# Interface edits in a nanobody designed against a STAS/SEC14 domain-containing protein

The starting design was a 124-residue nanobody (VHH) that sat against a largely helical face of a STAS/SEC14 domain-containing protein from Flavobacteriaceae. All structures and binding outcomes described here were computed, not measured.

Target sequence: MPFHTYWEKEGIKWEFFGHVTSEEIGQANALFFNDPRSETSKYQIVHTLRTKSVEWKPVKMVDITFQDVAASLSGLQLKIAYIANQEEIRKKIEKYIEMSRHLNSNWQFRGFTDEIDARKWVNSNATD

Starting binder sequence: EVQLVESGGGVVQPGGSLRLSCAASGFTVSSYYMYWYRQAAGIERELIAAILSGGHTIYVDSVKGRFTISRDNSENTMYLQMNSLRAEDTGLYYCARLKLAGKFYLIDSGSLSWGQGTLVTVSS

Predicted starting complex, target first:
């Protein structure tokens, strides 16, 4: 199992570990969107501190990004917090964020090195 | 029974235009998220455009500004207007619908209902 899923009152957290594929990222996304709790969620926390590598397949990552942008444009408003300390993983997160913004996502994305700061941010009322 | 039938493909010169149609039966196009994919030889199918149930449209960079996705609810048909065509646009074009009536998601190809495709060839 490449990730654990933790539903919270107003959001979701995933902890990814080991060698993670684009298909597994898509499966994590599917778990969120197939659950009715997603409709009232305010944030996603993506924990990658135990992740060793991420396999980036551009075609699959475009599919995932379109799904997220579609949710954004349909009215779901999320803060996405990434907890990452490895440069190669941060670079891949930044590629996803850049693609999302280019496709006009209105979600908020921010990187952190620890969960405490991530949770402060996702619980803040700072909406610009 | 859900059916999606693509048409409108053909051979066109670079810089030319084509309009693809995706005629739907067994469901109402405006109630579902609908997609256009294309597949060039030796490459995986790639998503290029989407129209959401609310009418919002999304395009990948390689087609943004040149392709327009639309639908006509009275004809129960989705369209892809393709302008300024390039050799790189050559491929088999598929329309697709999300299988579940979920609001927001496209997960993988197994989550979609597909047409049979229509071939677009851009060559001089």
């Amino acid at each position: 199992m490449p990730f654990h899923t933790y539903w919270e009152k107003e959001g979701i957290k995933w902890e990814f570990f080991g060698h993670v594929t684009s298909e597994e990222i898509g499966q994590a996304n599917a778990l969120f969107f197939n659950d009715p709790r997603s409709e009232t969620s305010k944030y996603q926390i993506v924990h990658t501190l135990r992740t060793k590598s991420v396999e980036w397949k551009p075609v699959k990552m475009v599919d995932i990004t379109f799904q997220d942008v579609a949710a954004s444009l349909s009215g779901l408003q999320l803060k996405i917090a990434y907890i990452a300390n490895q440069e190669e993983i941060r670079k891949k997160i930044e590629k996803y964020i850049e693609m999302s913004r280019h496709l006009n996502s209105n979600w908020q994305f921010r990187g952190f090195t620890d969960e405490i700061d991530a949770r402060k941010w996702v619980n803040s009322n700072a909406t610009d | 029974e859900v059916q999606l039938v693509e048409s409108g493909g053909g051979v066109v010169q670079p810089g030319g235009s084509l309009r693809l149609s995706c005629a739907a039966s067994g469901f109402t196009v405006s109630s579902y998220y609908m997609y256009w994919y294309r597949q060039a030889a030796g490459i995986e199918r790639e998503l290029i455009a989407a129209i959401l149930s609310g009418g919002h449209t999304i395009y990948v960079d390689s087609v943004k500004g040149r392709f327009t996705i639309s639908r006509d609810n009275s004809e129960n048909t989705m369209y892809l207007q393709m302008n300024s065509l390039r050799a790189e646009d050559t491929g088999l074009y598929y329309c697709a619908r999300l299988k579940l009536a979920g609001k927001f998601y496209l997960i993988d190809s197994g989550s979609l209902s597909w047409g049979q495709g229509t071939l677009v060839t851009v060559s001089s």

Residues are numbered sequentially along each chain, not by an antibody scheme. Binder L47, A50, I58 and V60, from the framework and CDR2, gathered around target F66, while binder L52 rested on target A70. CDR3 reached target F33, E39, Q67 and A71. Hydrogen bonds joined binder Y33, in CDR1, to target S74, and binder D61, in the framework, to target H102.

Each variant was made from and compared with the baseline, the best design up to that point.

## 1. L52I + F104N + L106D

In CDR2, L52 lay against target A70. In CDR3, F104 contacted target F33, A71 and S74, and L106 grazed target Q67. Predicted binding was greatly reduced, and the starting design remained the baseline. The variant could not be placed reliably on the target. Exchanging two hydrophobic loop residues for polar ones may have removed important packing, although no edit was tested alone.

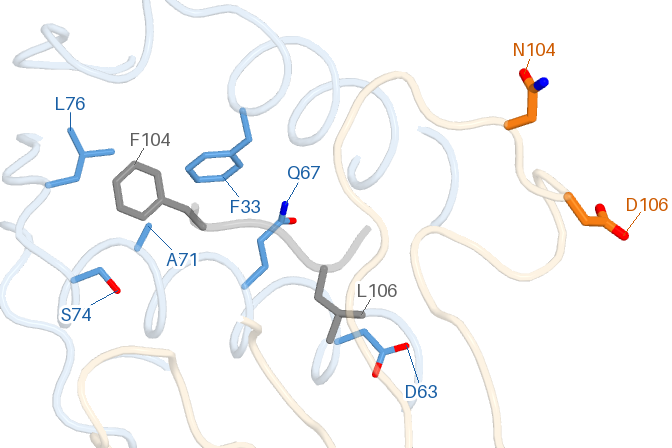
F104N + L106D laid onto the starting pose near target F33, Q67 and A71, with old side chains gray, new ones orange and target residues blue. Here and below, any dashes link polar atoms that lie close in one sampled model; the text follows the consensus of the predictions, so the two can differ.

## 2. A50Y + L106H

The small A50 of CDR2 touched target F66, and L106 lay at the edge of target Q67. Together the edits were expected to hurt binding severely, and both were dropped. No dependable binding mode emerged. A rigid tyrosine ring might have crowded target F66, but the histidine could also have been responsible.

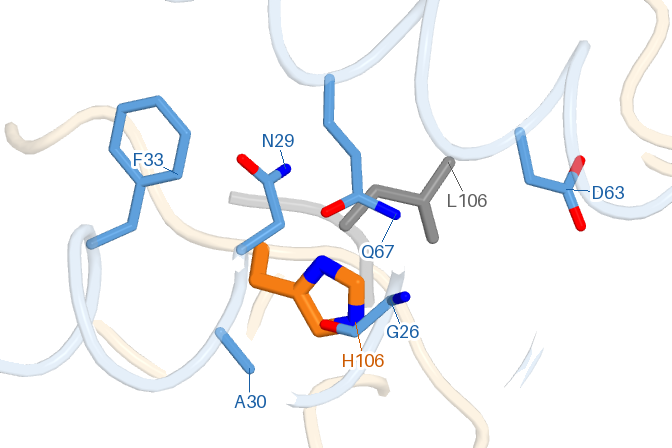
L106H with target A30, F33 and Q67.

## 3. H56S + I58F + I107Y

In CDR2, H56 brushed target L73, while I58 spanned target F66, V69, A70 and L73. I107 in CDR3 lay on target Q67 and hydrogen-bonded through its backbone to target K60. Predicted binding fell sharply, leaving the baseline in place. The modelled orientation was uncertain, possibly because aromatic rings were too bulky for one or both isoleucine sites.

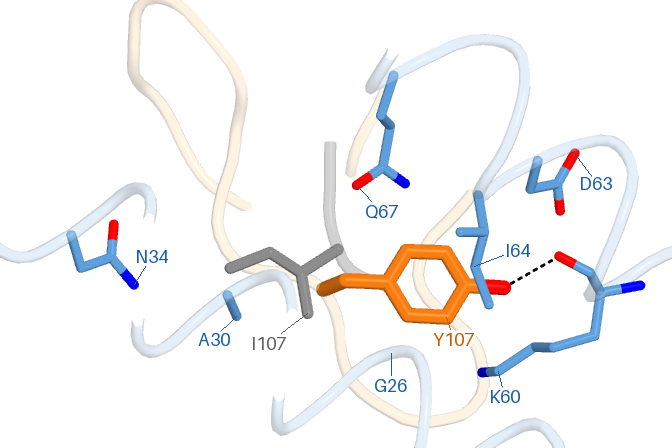
I107Y with target K60, D63 and Q67.

## 4. Y105F + I107F

Both original CDR3 residues contacted target Q67, and Y105 also met target F33. This variant had reduced predicted binding and was set aside. Its placement was too uncertain for contacts to explain the result. As in variant 3, a ring at position 107 may have fitted poorly, though loss of the Y105 hydroxyl could also have mattered.

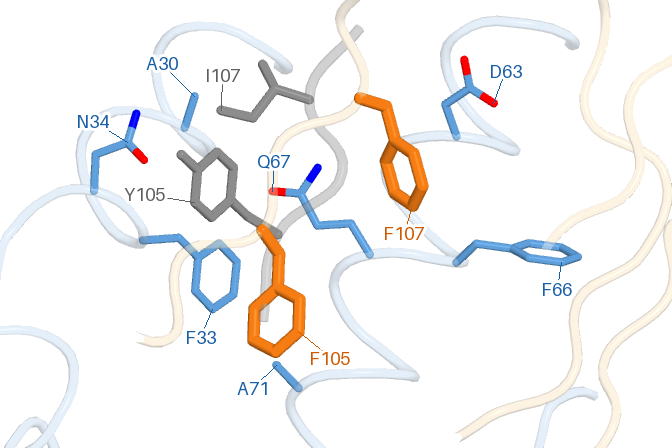
Y105F + I107F with target F33, D63 and Q67.

## 5. I58L + F104H + I107L

I58 covered the hydrophobic stretch from target F66 to L73, F104 lay against target F33, A71 and S74, and I107 met target K60 and Q67. Predicted binding was essentially unchanged, so the baseline was retained.

L58 kept target F66 and V69, H104 kept only target F33, and L107 stayed on target Q67 without the backbone hydrogen bond. Preserving aliphatic side chains at 58 and 107 and a ring at 104 may have been enough to tolerate the lost contacts.

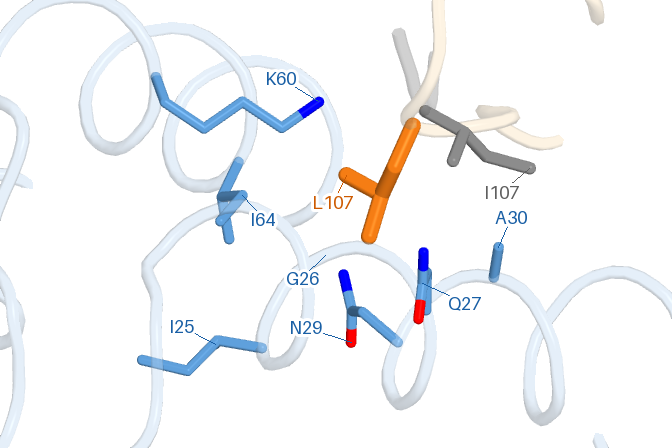
I107L with target A30, K60 and I64.

## 6. Y105P + L106P

These adjacent CDR3 residues engaged the target unequally: Y105 rested on target F33 and Q67, whereas L106 scarcely reached Q67. Predicted binding was greatly improved, and the double proline variant became the baseline.

P105 only skimmed target Q67, but P106 settled against target A30, F33 and N34. Elsewhere, binder Y33 gained target A70, binder H56 closed on target L73, and framework Y37 formed a hydrogen bond to target D63. The salt bridge from binder K103 to target E39 was lost. Proline restricts the backbone, so the pair probably favored a loop shape that seated the whole binder better. Their separate contributions were not resolved.

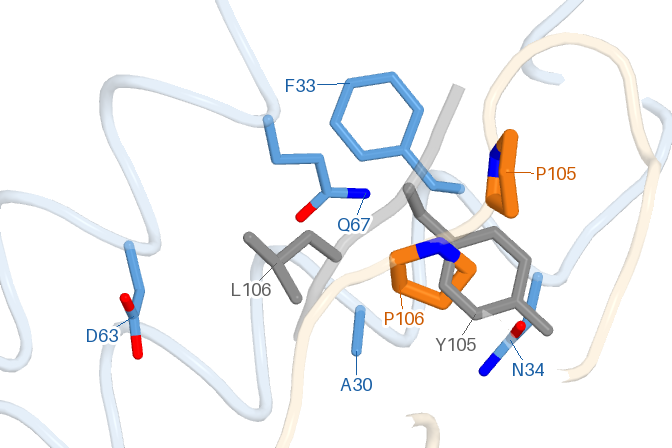
Y105P + L106P with target A30, F33, N34 and Q67.

## 7. L52V + P106F

L52 contacted target A70, and the newly installed P106 contacted target A30, F33 and N34. The pair of edits was expected to hurt binding and was not kept. V52 still reached target A70, but F106 lacked the contact with target F33. Binder P105 gained packing on target Q67, A70 and A71, while binder F104 lost target S74. This suggested that the loop had shifted into a less favorable position despite its new contacts.

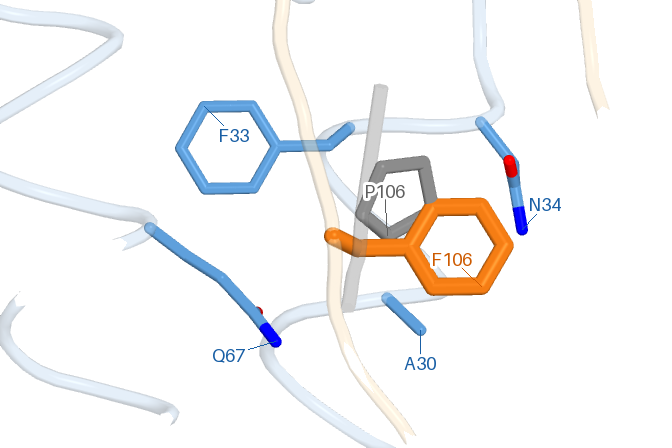
P106F with target A30, F33 and N34.

## 8. D108Y

D108 in CDR3 made only glancing contact with target A30 and K60. The edit improved predicted binding and was carried forward. Y108 lay against target A30, and the backbone of binder F104 gained a hydrogen bond to target Q67. A tyrosine ring probably covered the alanine methyl group better than a carboxylate, which is costly to remove from water.

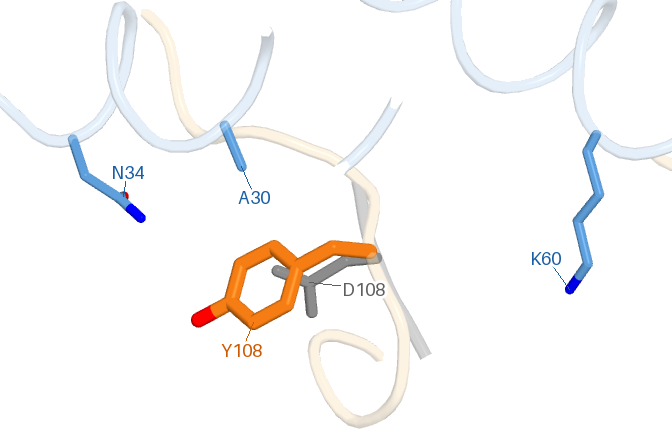
D108Y with target A30, N34 and K60.

## 9. Y33W + F104Y

Binder Y33 touched target A70 and hydrogen-bonded to target S74. F104 sat among target F33, E39, A71, S74 and L76. Predicted binding was improved, and both edits entered the baseline.

W33 kept target A70 and Y104 kept the same packing partners, but the hydrogen bonds to target S74 and Q67 disappeared. The contacts therefore did not explain the gain. The broader indole surface may have helped, as may a hydroxyl in the partly polar site around position 104.

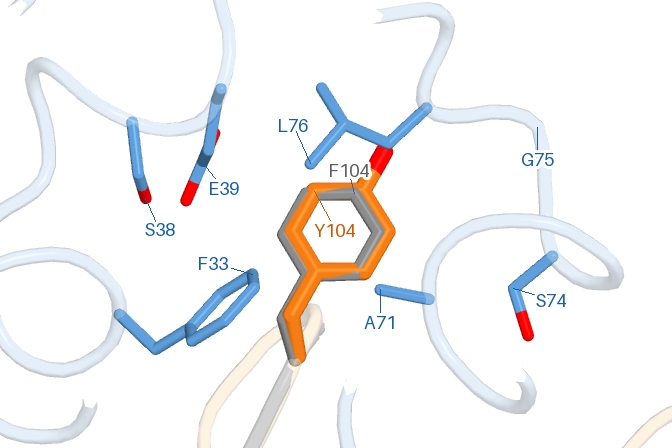
F104Y with target F33, E39, A71, S74 and L76.

## 10. L52V + I107S

In this baseline, L52 lay across target A70 and L73, and I107 rested on target D63. A large reduction in predicted binding followed, and neither edit was retained. No reliable complex was obtained. Shortening both side chains probably removed useful nonpolar surface. The loss exceeded that of variant 7, which also carried L52V, but the differing backgrounds prevented assigning it to serine.

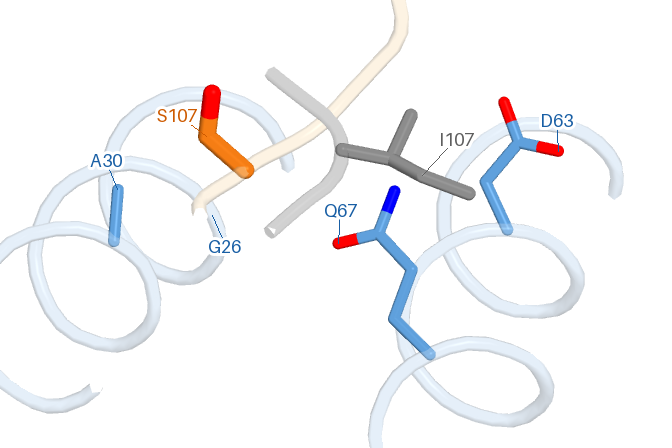
I107S with target A30, D63 and Q67.

## 11. Y104V + P106I

Y104 occupied the site formed by target F33, E39, A71, S74 and L76, with P106 nearby on target A30, F33 and N34. These edits were expected to hurt binding substantially and were discarded. V104 reached only target F33, I106 lost target A30, and binder K103 left target E39. Valine was probably too short to fill the space of a ring, and removing proline may also have loosened the loop.

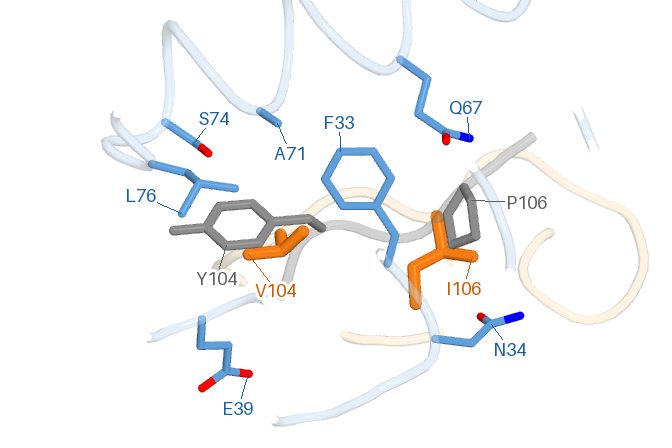
Y104V + P106I with target F33, N34, E39 and L76.

## 12. W33D

W33 in CDR1 leaned on target A70. With aspartate in its place, predicted binding was reduced, so tryptophan stayed. D33 made no persistent contact with the target, and a new contact between framework E44 and target V59 did not compensate. The result suggested that this nonpolar part of the helix suited a large aromatic side chain better than a short, charged one.

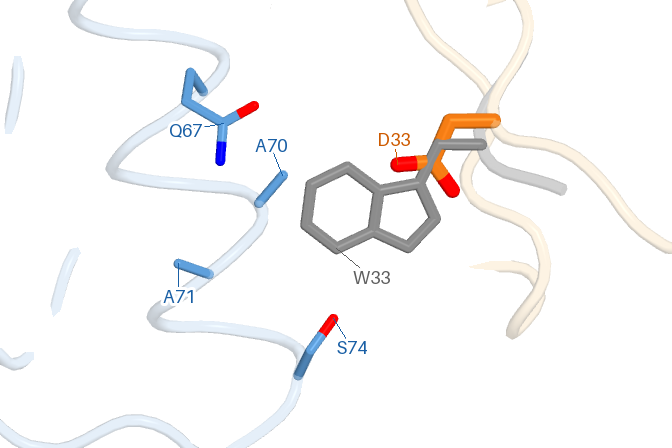
W33D with target A70, A71 and S74.

## 13. P106N + I107L + Y108D

Along this stretch of CDR3, P106 met target A30, F33 and N34, I107 met target D63, and Y108 met target A30. Predicted binding was strongly reduced, and the baseline stood.

N106 retained only target A30, L107 contacted target D63 and Q67, and D108 had no stable partner. The salt bridge from binder K103 to target E39 returned, but binder Y37 lost its hydrogen bond to target D63 and binder I58 lost target V69. Because I107L had been tolerated in variant 5, removing proline and reversing D108Y were the likelier causes.

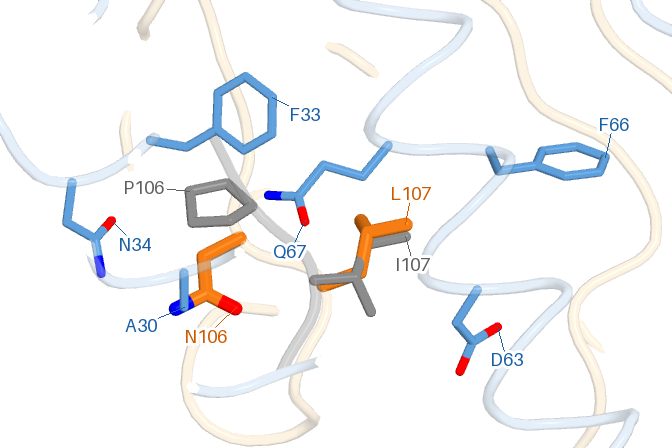
P106N + I107L with target A30, F33, D63 and Q67.

## 14. W33Y + Y104F + P106L

These edits restored three starting residues. W33 had contacted target A70, Y104 the site between target F33 and L76, and P106 target A30, F33 and N34. The combination was expected to hurt binding greatly and was not adopted.

Binder Y33 regained its hydrogen bond to target S74, while F104 lost contact with that serine. L106 touched target F33 and Q67 but not A30 or N34. Farther away, binder D61 separated from target H102 and binder I58 from target V69, suggesting a shift of the whole binder. P105 was evidently insufficient to preserve the fit in this combination.

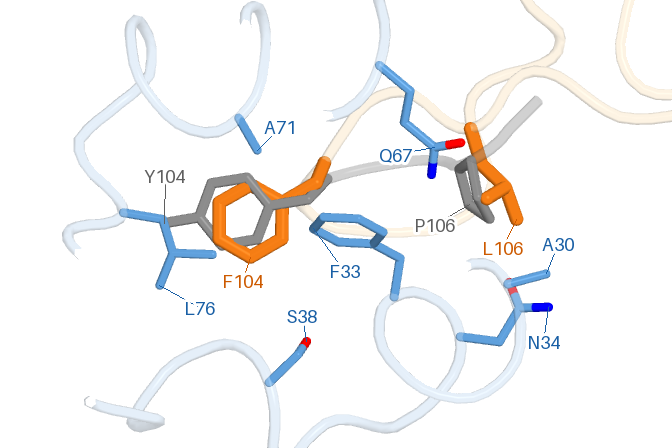
Y104F + P106L with target A30, F33, N34 and A71.

## 15. A50M + L98N + K103R

A50 in CDR2 touched target F66. In CDR3, L98 had no lasting target contact, and K103 lay against target E39. Predicted binding was improved, and all three edits were kept.

M50 reached target A70 as well as F66, N98 remained without a steady partner, and R103 stayed on target E39. Flexible methionine may have filled space beside the helix that alanine left empty and that a rigid tyrosine might not fit. Contributions from the other two edits could not be excluded.

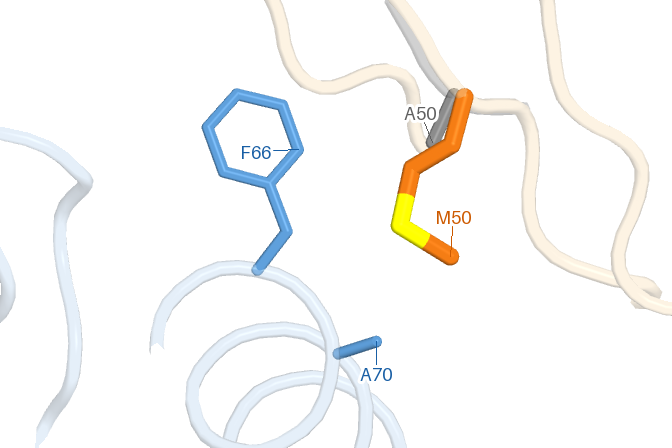
A50M with target F66 and A70.

## The final design and what the target favors

Variant 15 was the best design overall, with a confidently modelled interface and greatly improved predicted binding relative to the start. It carried Y33W + A50M + L98N + K103R + F104Y + Y105P + L106P + D108Y.

Final binder sequence: EVQLVESGGGVVQPGGSLRLSCAASGFTVSSYWMYWYRQAAGIERELIAMILSGGHTIYVDSVKGRFTISRDNSENTMYLQMNSLRAEDTGLYYCARNKLAGRYPPIYSGSLSWGQGTLVTVSS

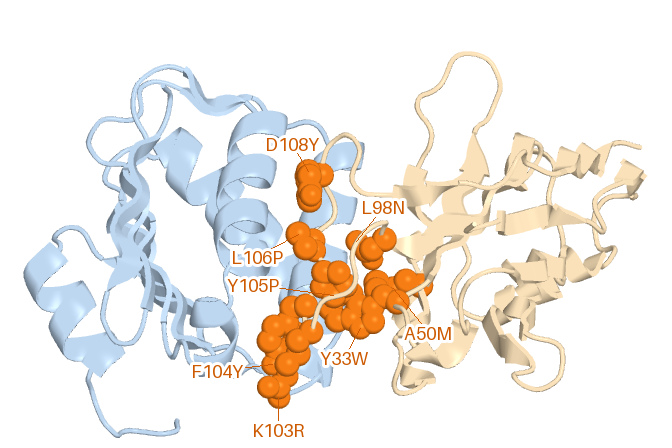
The final complex, with the target pale blue, the binder pale orange and side chains that differ from the start as orange spheres.

The predictions favored close, largely nonpolar packing on two target patches. The helix bearing target F66 and A70 was covered by hydrophobic binder residues L47, M50, L52, I58 and V60, together with an aromatic residue at binder position 33. Binder Y37 and D61 added hydrogen bonds to target D63 and H102, respectively. Around target A30 and F33, the favored CDR3 had a ring at 104, prolines at 105 and 106, a branched aliphatic residue at 107 and tyrosine at 108.

The predictions disfavored aspartate at binder positions 33 and 108. Variants that replaced P106 or L52, put a small residue at 104, or put an aromatic residue or serine at 107 also fared worse, although each carried other edits. The salt bridge to target E39 and the hydrogen bond to target S74 were both dispensable, so the predictions favored preserving loop shape and packing ahead of either polar contact.